Mutating an antibody Fv against a DUF3253 domain-containing protein

The target is a DUF3253 domain-containing protein from Lecanorineae.

Target sequence: MAEAEFHHRDVLRPHLDRLLSSRDYPKTICPSEVPRALTAAELRACGASDWRSLMPAVRDILWNMREKGEVEILQKGSLVPQGIDLGDVKGPIRARKVSSARS

Starting Fv, numbered sequentially along each chain: VH: EVQLVESGAEVKKPGASVKVSCKASGYTFTYYGIHWVRQAPGQRLEWMGWIGRYTGDIKYSQKFQDRVTITRDTSASTAYMELSSLRSEDTAIYYCAREHPGKLYLSELTGGDYLDYWGQGTLVTVSS VL: QSALTQPASVSGSPGQSITISCTGTSSDVGSLDYVSWFQQHPGKAPKLMLYDVTKRPSGVSSRFSGSKSGNTASLTISGLQAEDEADYYCSSEAESFVEVFGGGTKLTVL

Computed backbone of the complex, before any changes:
Amino acid sequence: MAEAEFHHRDVLRPHLDRLLSSRDYPKTICPSEVPRALTAAELRACGASDWRSLMPAVRDILWNMREKGEVEILQKGSLVPQGIDLGDVKGPIRARKVSSARS
Amino acid sequence: EVQLVESGAEVKKPGASVKVSCKASGYTFTYYGIHWVRQAPGQRLEWMGWIGRYTGDIKYSQKFQDRVTITRDTSASTAYMELSSLRSEDTAIYYCAREHPGKLYLSELTGGDYLDYWGQGTLVTVSS
Amino acid sequence: QSALTQPASVSGSPGQSITISCTGTSSDVGSLDYVSWFQQHPGKAPKLMLYDVTKRPSGVSSRFSGSKSGNTASLTISGLQAEDEADYYCSSEAESFVEVFGGGTKLTVL
């Protein structure tokens, strides 16, 4: 398909993976750290004039990762309940990798 | 085949508004940006503004920012440009143009954005 | 916002080569890495002839070529033909997603 269609996801995901991996469980990241880490060239390749415009894309990636059991999403220190749609979550969220240390 | 089809010619009085539509076909609408460019009779091309792919980010020319509004309806693959408080000097042909994204390789730009397809133009005539 | 300066007109005879210049008026436009050129016949929409200084879209004749040096980009048309008679505009970015156009050059084929 056209090169345009995968630039924003393909650009954002490596930054997200790096940031998530930089925090030991149970520490979290703010999703805004992801688009704020983009270079000017990367931001332009995503078709965005402002990193804030990419926040919905970052939230979508995180939600898909949560559905796959790869991350946890939190608000005000508590896990967002299962069954809540992304569109119904209002306000700031935090994210972290799921811990593998349960033994 | 990529096409941008603009709405028909308009005749307006000073002080009115005009809204020009630009219907895209032959490609995935949200993968490309749209620019609006006008040309008064016998004059140069004049950039008015942009709406971005995916995010729908907006930038306006400083000359027009107080009077222009650019929107889109992604379900209809259509972009719109509305110019308010029309004056006789706003008589022009108004074009939409598709913005092809530049290429990124190893986190560096290897090409810029470019305007590869244009609508046929919409003549807006403002007369008292 | 920066202006791009083009000669108002150029002319040539069939078979000759001509060059149209596009000069930036500020240091920010001096790189001109993403200059585009458009051809516009009377009553028609502009047509993209070159992008990224030198690149031709599919279907554009190799008679159209581009270059830059310093803060000047150039469009060269070789083997001039009658149908090349048109207005030619350069464009560049003032900043990401913001375009600026040159004043246009009328090419006459004598």

All structures and effects on binding described here are computed predictions, and none has been tested by experiment.

Round 1 makes VH L104F in CDR-H3, where the leucine rests against target Ala41, Glu42 and Ala45. Predicted affinity is essentially unchanged, so the starting design remains the reference, the best design so far. The phenylalanine trades Ala41 for target Phe6, while VH Ser107 loses its hydrogen bond to Glu42. Gain and loss may cancel.

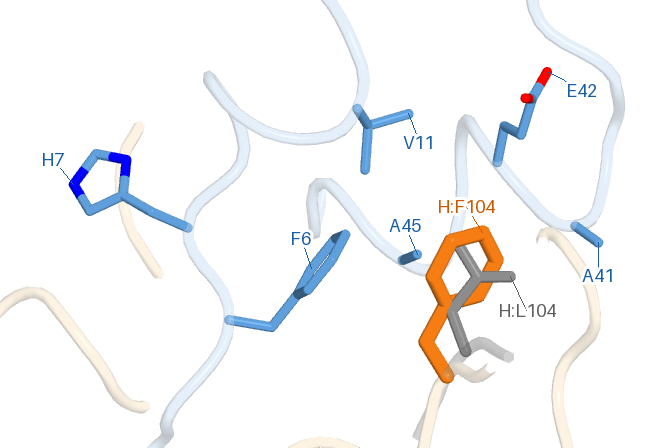
VH L104F, with the old side chain in gray, the new one in orange and target residues, including Phe6, Glu42 and Ala45, in blue. Dashes in these pictures mark polar contacts in a single prediction; the text counts only contacts that most of the models share.

Round 2 combines VH D57G with VL Y34H. VH Asp57 hydrogen-bonds to target Ser49 and Ser53, and VL Tyr34 grazes target Arg44. The pair is expected to reduce affinity greatly. No reliable binding pose emerges, possibly because glycine has no side chain to take over the aspartate's bonds.

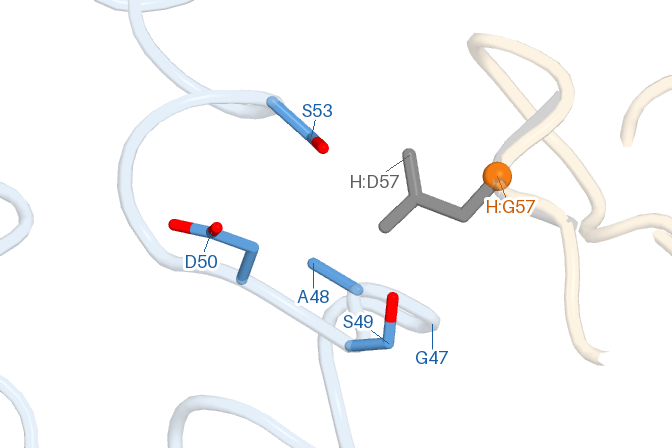
VH D57G, overlaid on the reference pose near target Ser49 and Ser53.

Round 3 introduces VH I58T/G102P in CDR-H2 and CDR-H3, where neither original residue touches the target consistently. These mutations are expected to enhance affinity, and the variant becomes the reference. Pro102 lies against target Ala45, Thr58 brushes target Ser49, and VH Trp50 gains contact with target Gly47 and Ala48. Proline may stiffen the loop in a useful shape, although its effect cannot be separated from the threonine's.

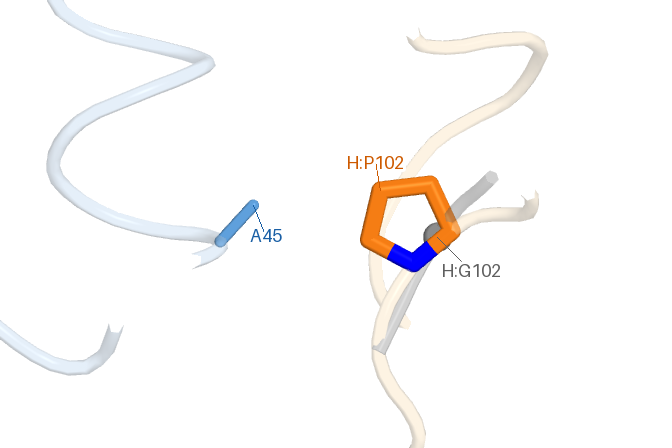
VH G102P beside target Ala45, with the earlier binder overlaid on the new pose.

In round 4, VL S96L replaces a CDR-L3 serine that only just reaches target Ala40. Predicted affinity falls, and the serine stays. The leucine meets target Arg44, but the pose shifts and VH Trp50 loses its recently gained contacts. The extra bulk seems to be accommodated at a cost elsewhere.

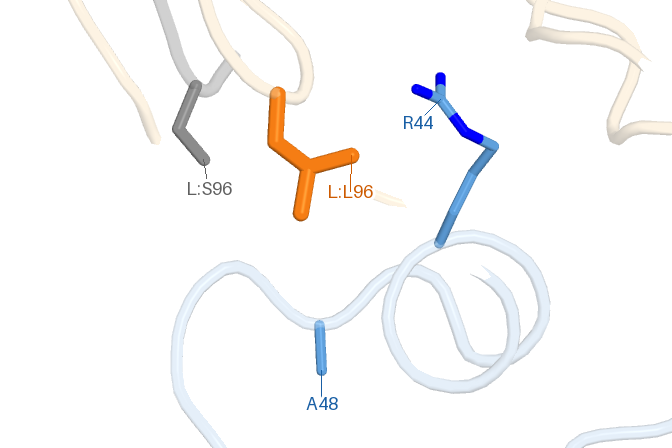
VL S96L near target Arg44 and Ala48, with the earlier binder overlaid on the new pose.

Round 5 tests VH T55I/P101F. Thr55 hydrogen-bonds to the backbone of target Gly47 and touches Ala48 and Ser53, while VH Pro101 sits against target Ala4 and Phe6. Affinity is expected to stay about level, so the reference stands. Ile55 gives up the hydrogen bond but reaches target His8 and Leu54, and Phe101 contacts target Arg44 and Ala45 instead of the proline's partners. New nonpolar contact may roughly repay what is lost.

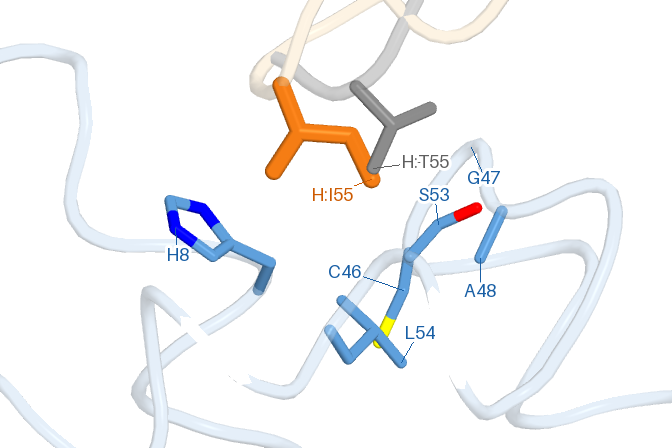
VH T55I among target His8, Gly47, Ala48, Ser53 and Leu54.

Round 6 makes VH D57V/D113P. Asp57 bonds to the two target serines, and Asp113 in CDR-H3 forms a salt bridge with target Arg44. A large loss of affinity is predicted. Val57 still touches target Ala48 and Pro113 still touches Arg44, but their polar bonds are gone, which suggests that contact alone is insufficient at one or both sites.

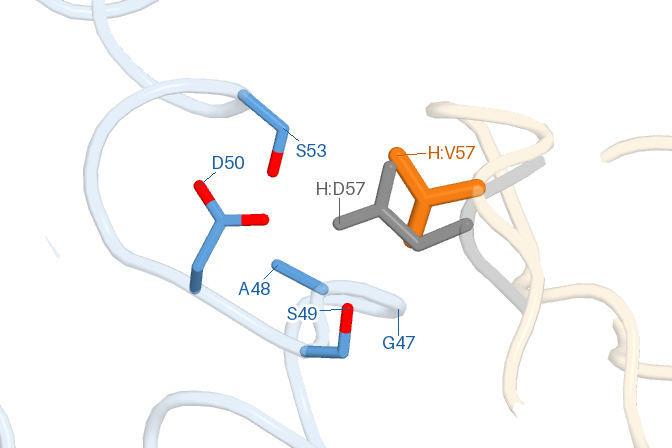
VH D57V beside target Ala48, Ser49 and Ser53.

Round 7 brings VH T28N/P101V. Thr28 in CDR-H1 hydrogen-bonds to target Glu3, and Pro101 contacts target Ala4 and Phe6. This combination is expected to reduce affinity sharply. Asn28 makes no lasting contact, and Val101 merely skims target Arg44 and Ala45. Since the proline was replaced without net cost in round 5, the lost Glu3 bonds are a plausible cause, though valine may also compensate less well than phenylalanine.

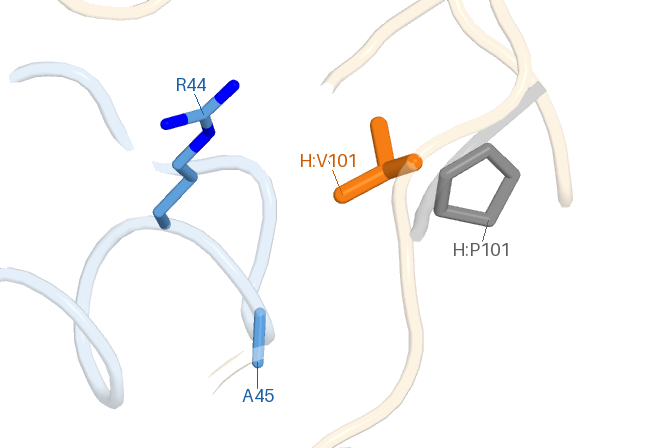
VH P101V near target Arg44 and Ala45, with the earlier binder overlaid on the new pose.

In round 8, VH D57K/K103R changes the serine-binding aspartate and a CDR-H3 lysine that lightly touches target Glu5 and Phe6. Computed affinity drops steeply, and the variant cannot be placed on the target with confidence. Lysine to arginine is conservative, so the long, positive side chain at VH 57 is the likelier cause.

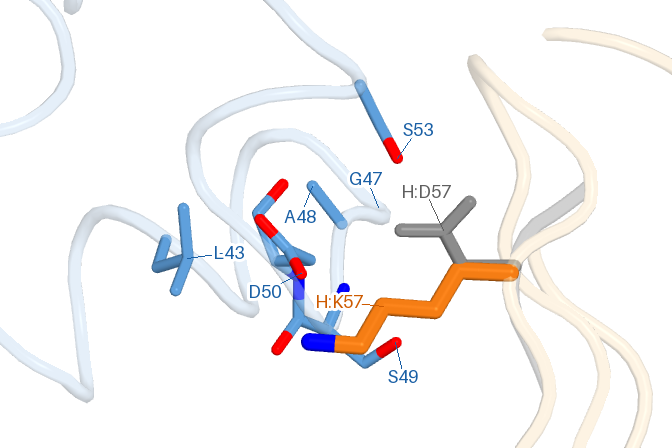
VH D57K, overlaid on the reference pose near target Ser49, Asp50 and Ser53.

Round 9 pairs VH Y54F with VL E93D. VH Tyr54 lies against target His7 and His8 and hydrogen-bonds to His7, while VL Glu93 forms a salt bridge with target Arg44. Together the mutations are expected to enhance affinity, and both enter the reference. Phe54 keeps both histidine contacts without the hydrogen bond, and Asp93 keeps the salt bridge. The ring thus appears to matter more than its hydroxyl, but the contacts do not explain the gain.

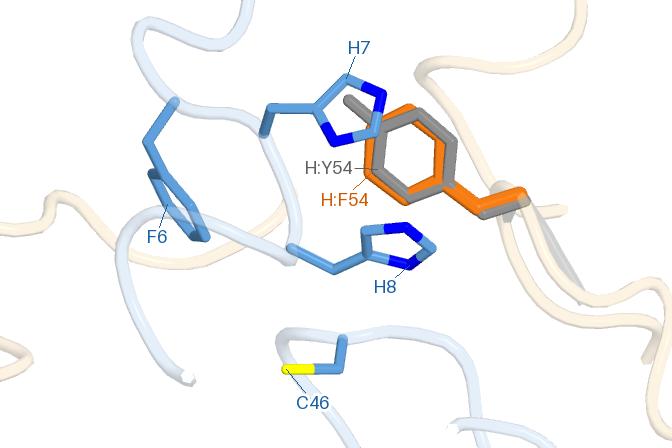
VH Y54F beside target His7 and His8.

Round 10 tries VH Y31F/L109Y. Tyr31 touches target His7, and Leu109 rests on the target helix at Ala41, Glu42 and Ala45. Lower affinity is predicted, and neither mutation is kept. Phe31 adds target Glu3, while Tyr109 leaves Ala41 and Glu42 for target Phe6 and Val11. Several CDR-H2 contacts also rearrange, so the larger ring at VH 109 may fit the helix less well.

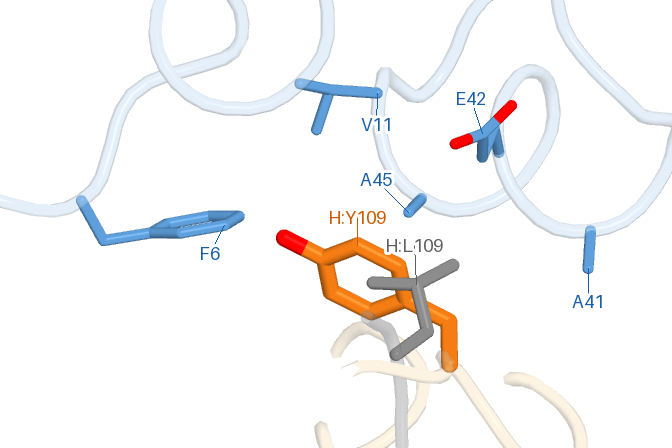
VH L109Y among target Phe6, Val11, Ala41, Glu42 and Ala45.

Round 11 makes VH D57K/Y114Q. Asp57 still bonds to target Ser49 and Ser53, whereas Tyr114 has no stable target contact. The expected result is much weaker binding, with no dependable pose. Two different pairings of D57K now fare alike, strengthening the inference that lysine is unsuitable here.

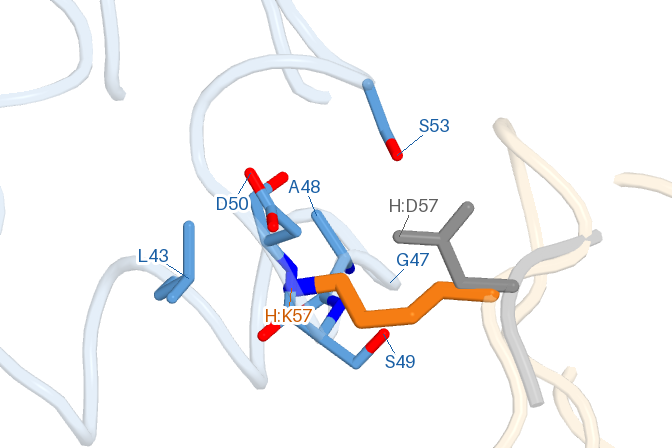
VH D57K, overlaid on the reference pose alongside target Gly47 to Asp50 and Ser53.

Round 12 returns to VH L104F, with the leucine now against target Phe6, Asp10 and Val11. No appreciable change in affinity is expected, and leucine is retained. Phenylalanine touches the same residues, so this site appears to accept either hydrophobic side chain.

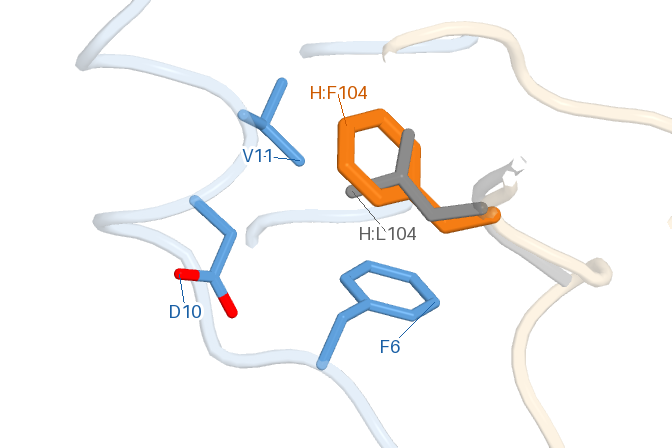
VH L104F beside target Phe6, Asp10 and Val11.

In round 13, VH G52D/Y114N alters a CDR-H2 glycine that grazes target Gly47, along with the tyrosine that lacks a regular target partner. The mutations are expected to reduce affinity severely, and no trustworthy pose is found. Aspartate may crowd the close approach to the target loop. Alternatively, VH Tyr114 may support the antibody's own structure, since both variants lacking it fare poorly.

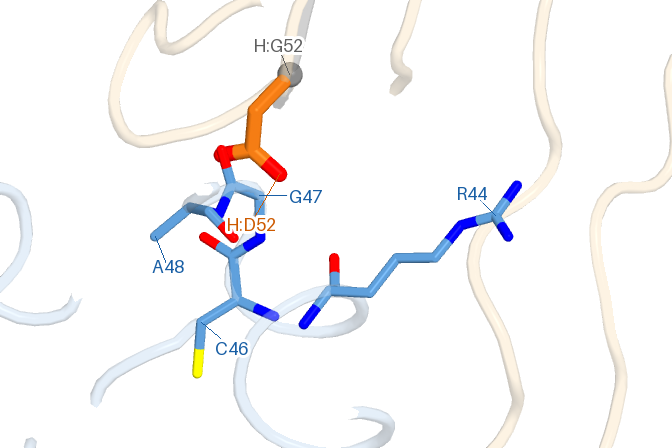
VH G52D, overlaid on the reference pose near target Cys46, Gly47 and Ala48.

Round 14 tests VL D93E/S96E. Asp93 pairs with target Arg44, and Ser96 now makes no consistent contact. Predicted affinity declines, leaving the reference in place. Glu93 keeps the salt bridge and Glu96 reaches target Ala40, while VH Leu104 loses target Val11. The result fits a preference for the shorter acid at VL 93, a small residue at VL 96, or both.

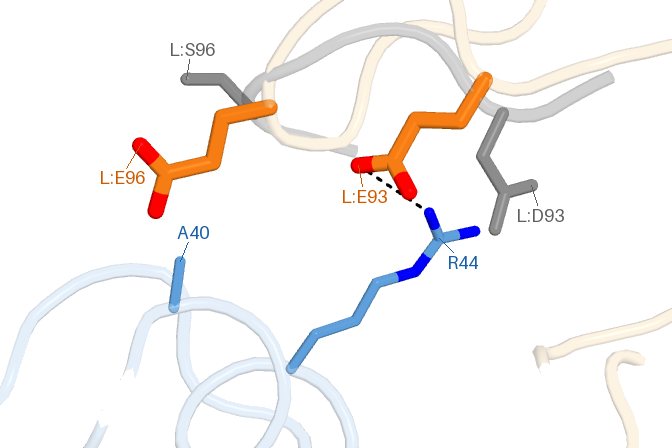
VL D93E/S96E near target Ala40 and Arg44.

Round 15 makes the single mutation VH D113E, lengthening an acid that forms a salt bridge with target Arg44. It is expected to enhance affinity and is carried forward. Glu113 preserves the bridge and adds a hydrogen bond to the backbone of target Ala45, and VH Tyr31, Pro102 and Lys103 also gain contacts. The extra methylene probably supplies useful reach without sacrificing charge.

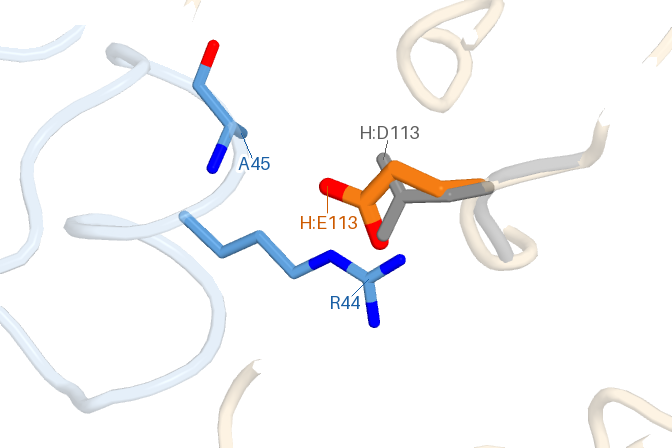
VH D113E beside target Arg44 and Ala45.

The best design overall carries VH Y54F/I58T/G102P/D113E and VL E93D. It is predicted to bind far better than the starting Fv, and its interface is modeled with confidence.

Final Fv: VH: EVQLVESGAEVKKPGASVKVSCKASGYTFTYYGIHWVRQAPGQRLEWMGWIGRFTGDTKYSQKFQDRVTITRDTSASTAYMELSSLRSEDTAIYYCAREHPPKLYLSELTGGEYLDYWGQGTLVTVSS VL: QSALTQPASVSGSPGQSITISCTGTSSDVGSLDYVSWFQQHPGKAPKLMLYDVTKRPSGVSSRFSGSKSGNTASLTISGLQAEDEADYYCSSDAESFVEVFGGGTKLTVL

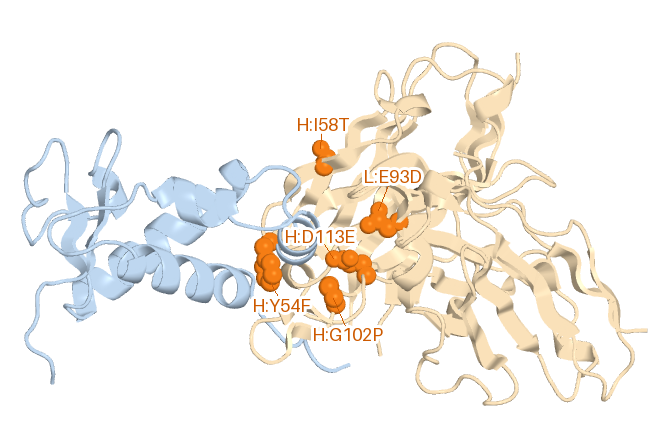
The final complex, with the target in pale blue, the Fv in pale orange and side chains that differ from the start as orange spheres.

Against this target, the predictions favor acidic side chains at two sites. Target Arg44 forms salt bridges with VH Glu99 and Glu113 and with VL Asp93 and Glu99, and glutamate over aspartate at VH 113 is the one gain traced to a single mutation. Target Ser49 and Ser53 hydrogen-bond to VH Asp57. Every variant lacking that aspartate has much lower predicted affinity, although each also carries a second mutation. Further hydrogen bonds link VH Thr28 to target Glu3, and VH Tyr32, Arg53 and Thr55 to the target backbone.

Around these polar contacts, the favored design has an aromatic ring at VH 54 against target His7 and His8, prolines at VH 101 and 102, and leucine at VH 109, while either leucine or phenylalanine serves at VH 104. VH Trp50 and VL Phe97 cover the target loop around Ala48. The predictions argue against enlarging VL Ser96 or replacing VH Asp57 and, less certainly, against changing VH Thr28, Gly52 or Tyr114 or placing tyrosine at VH 109.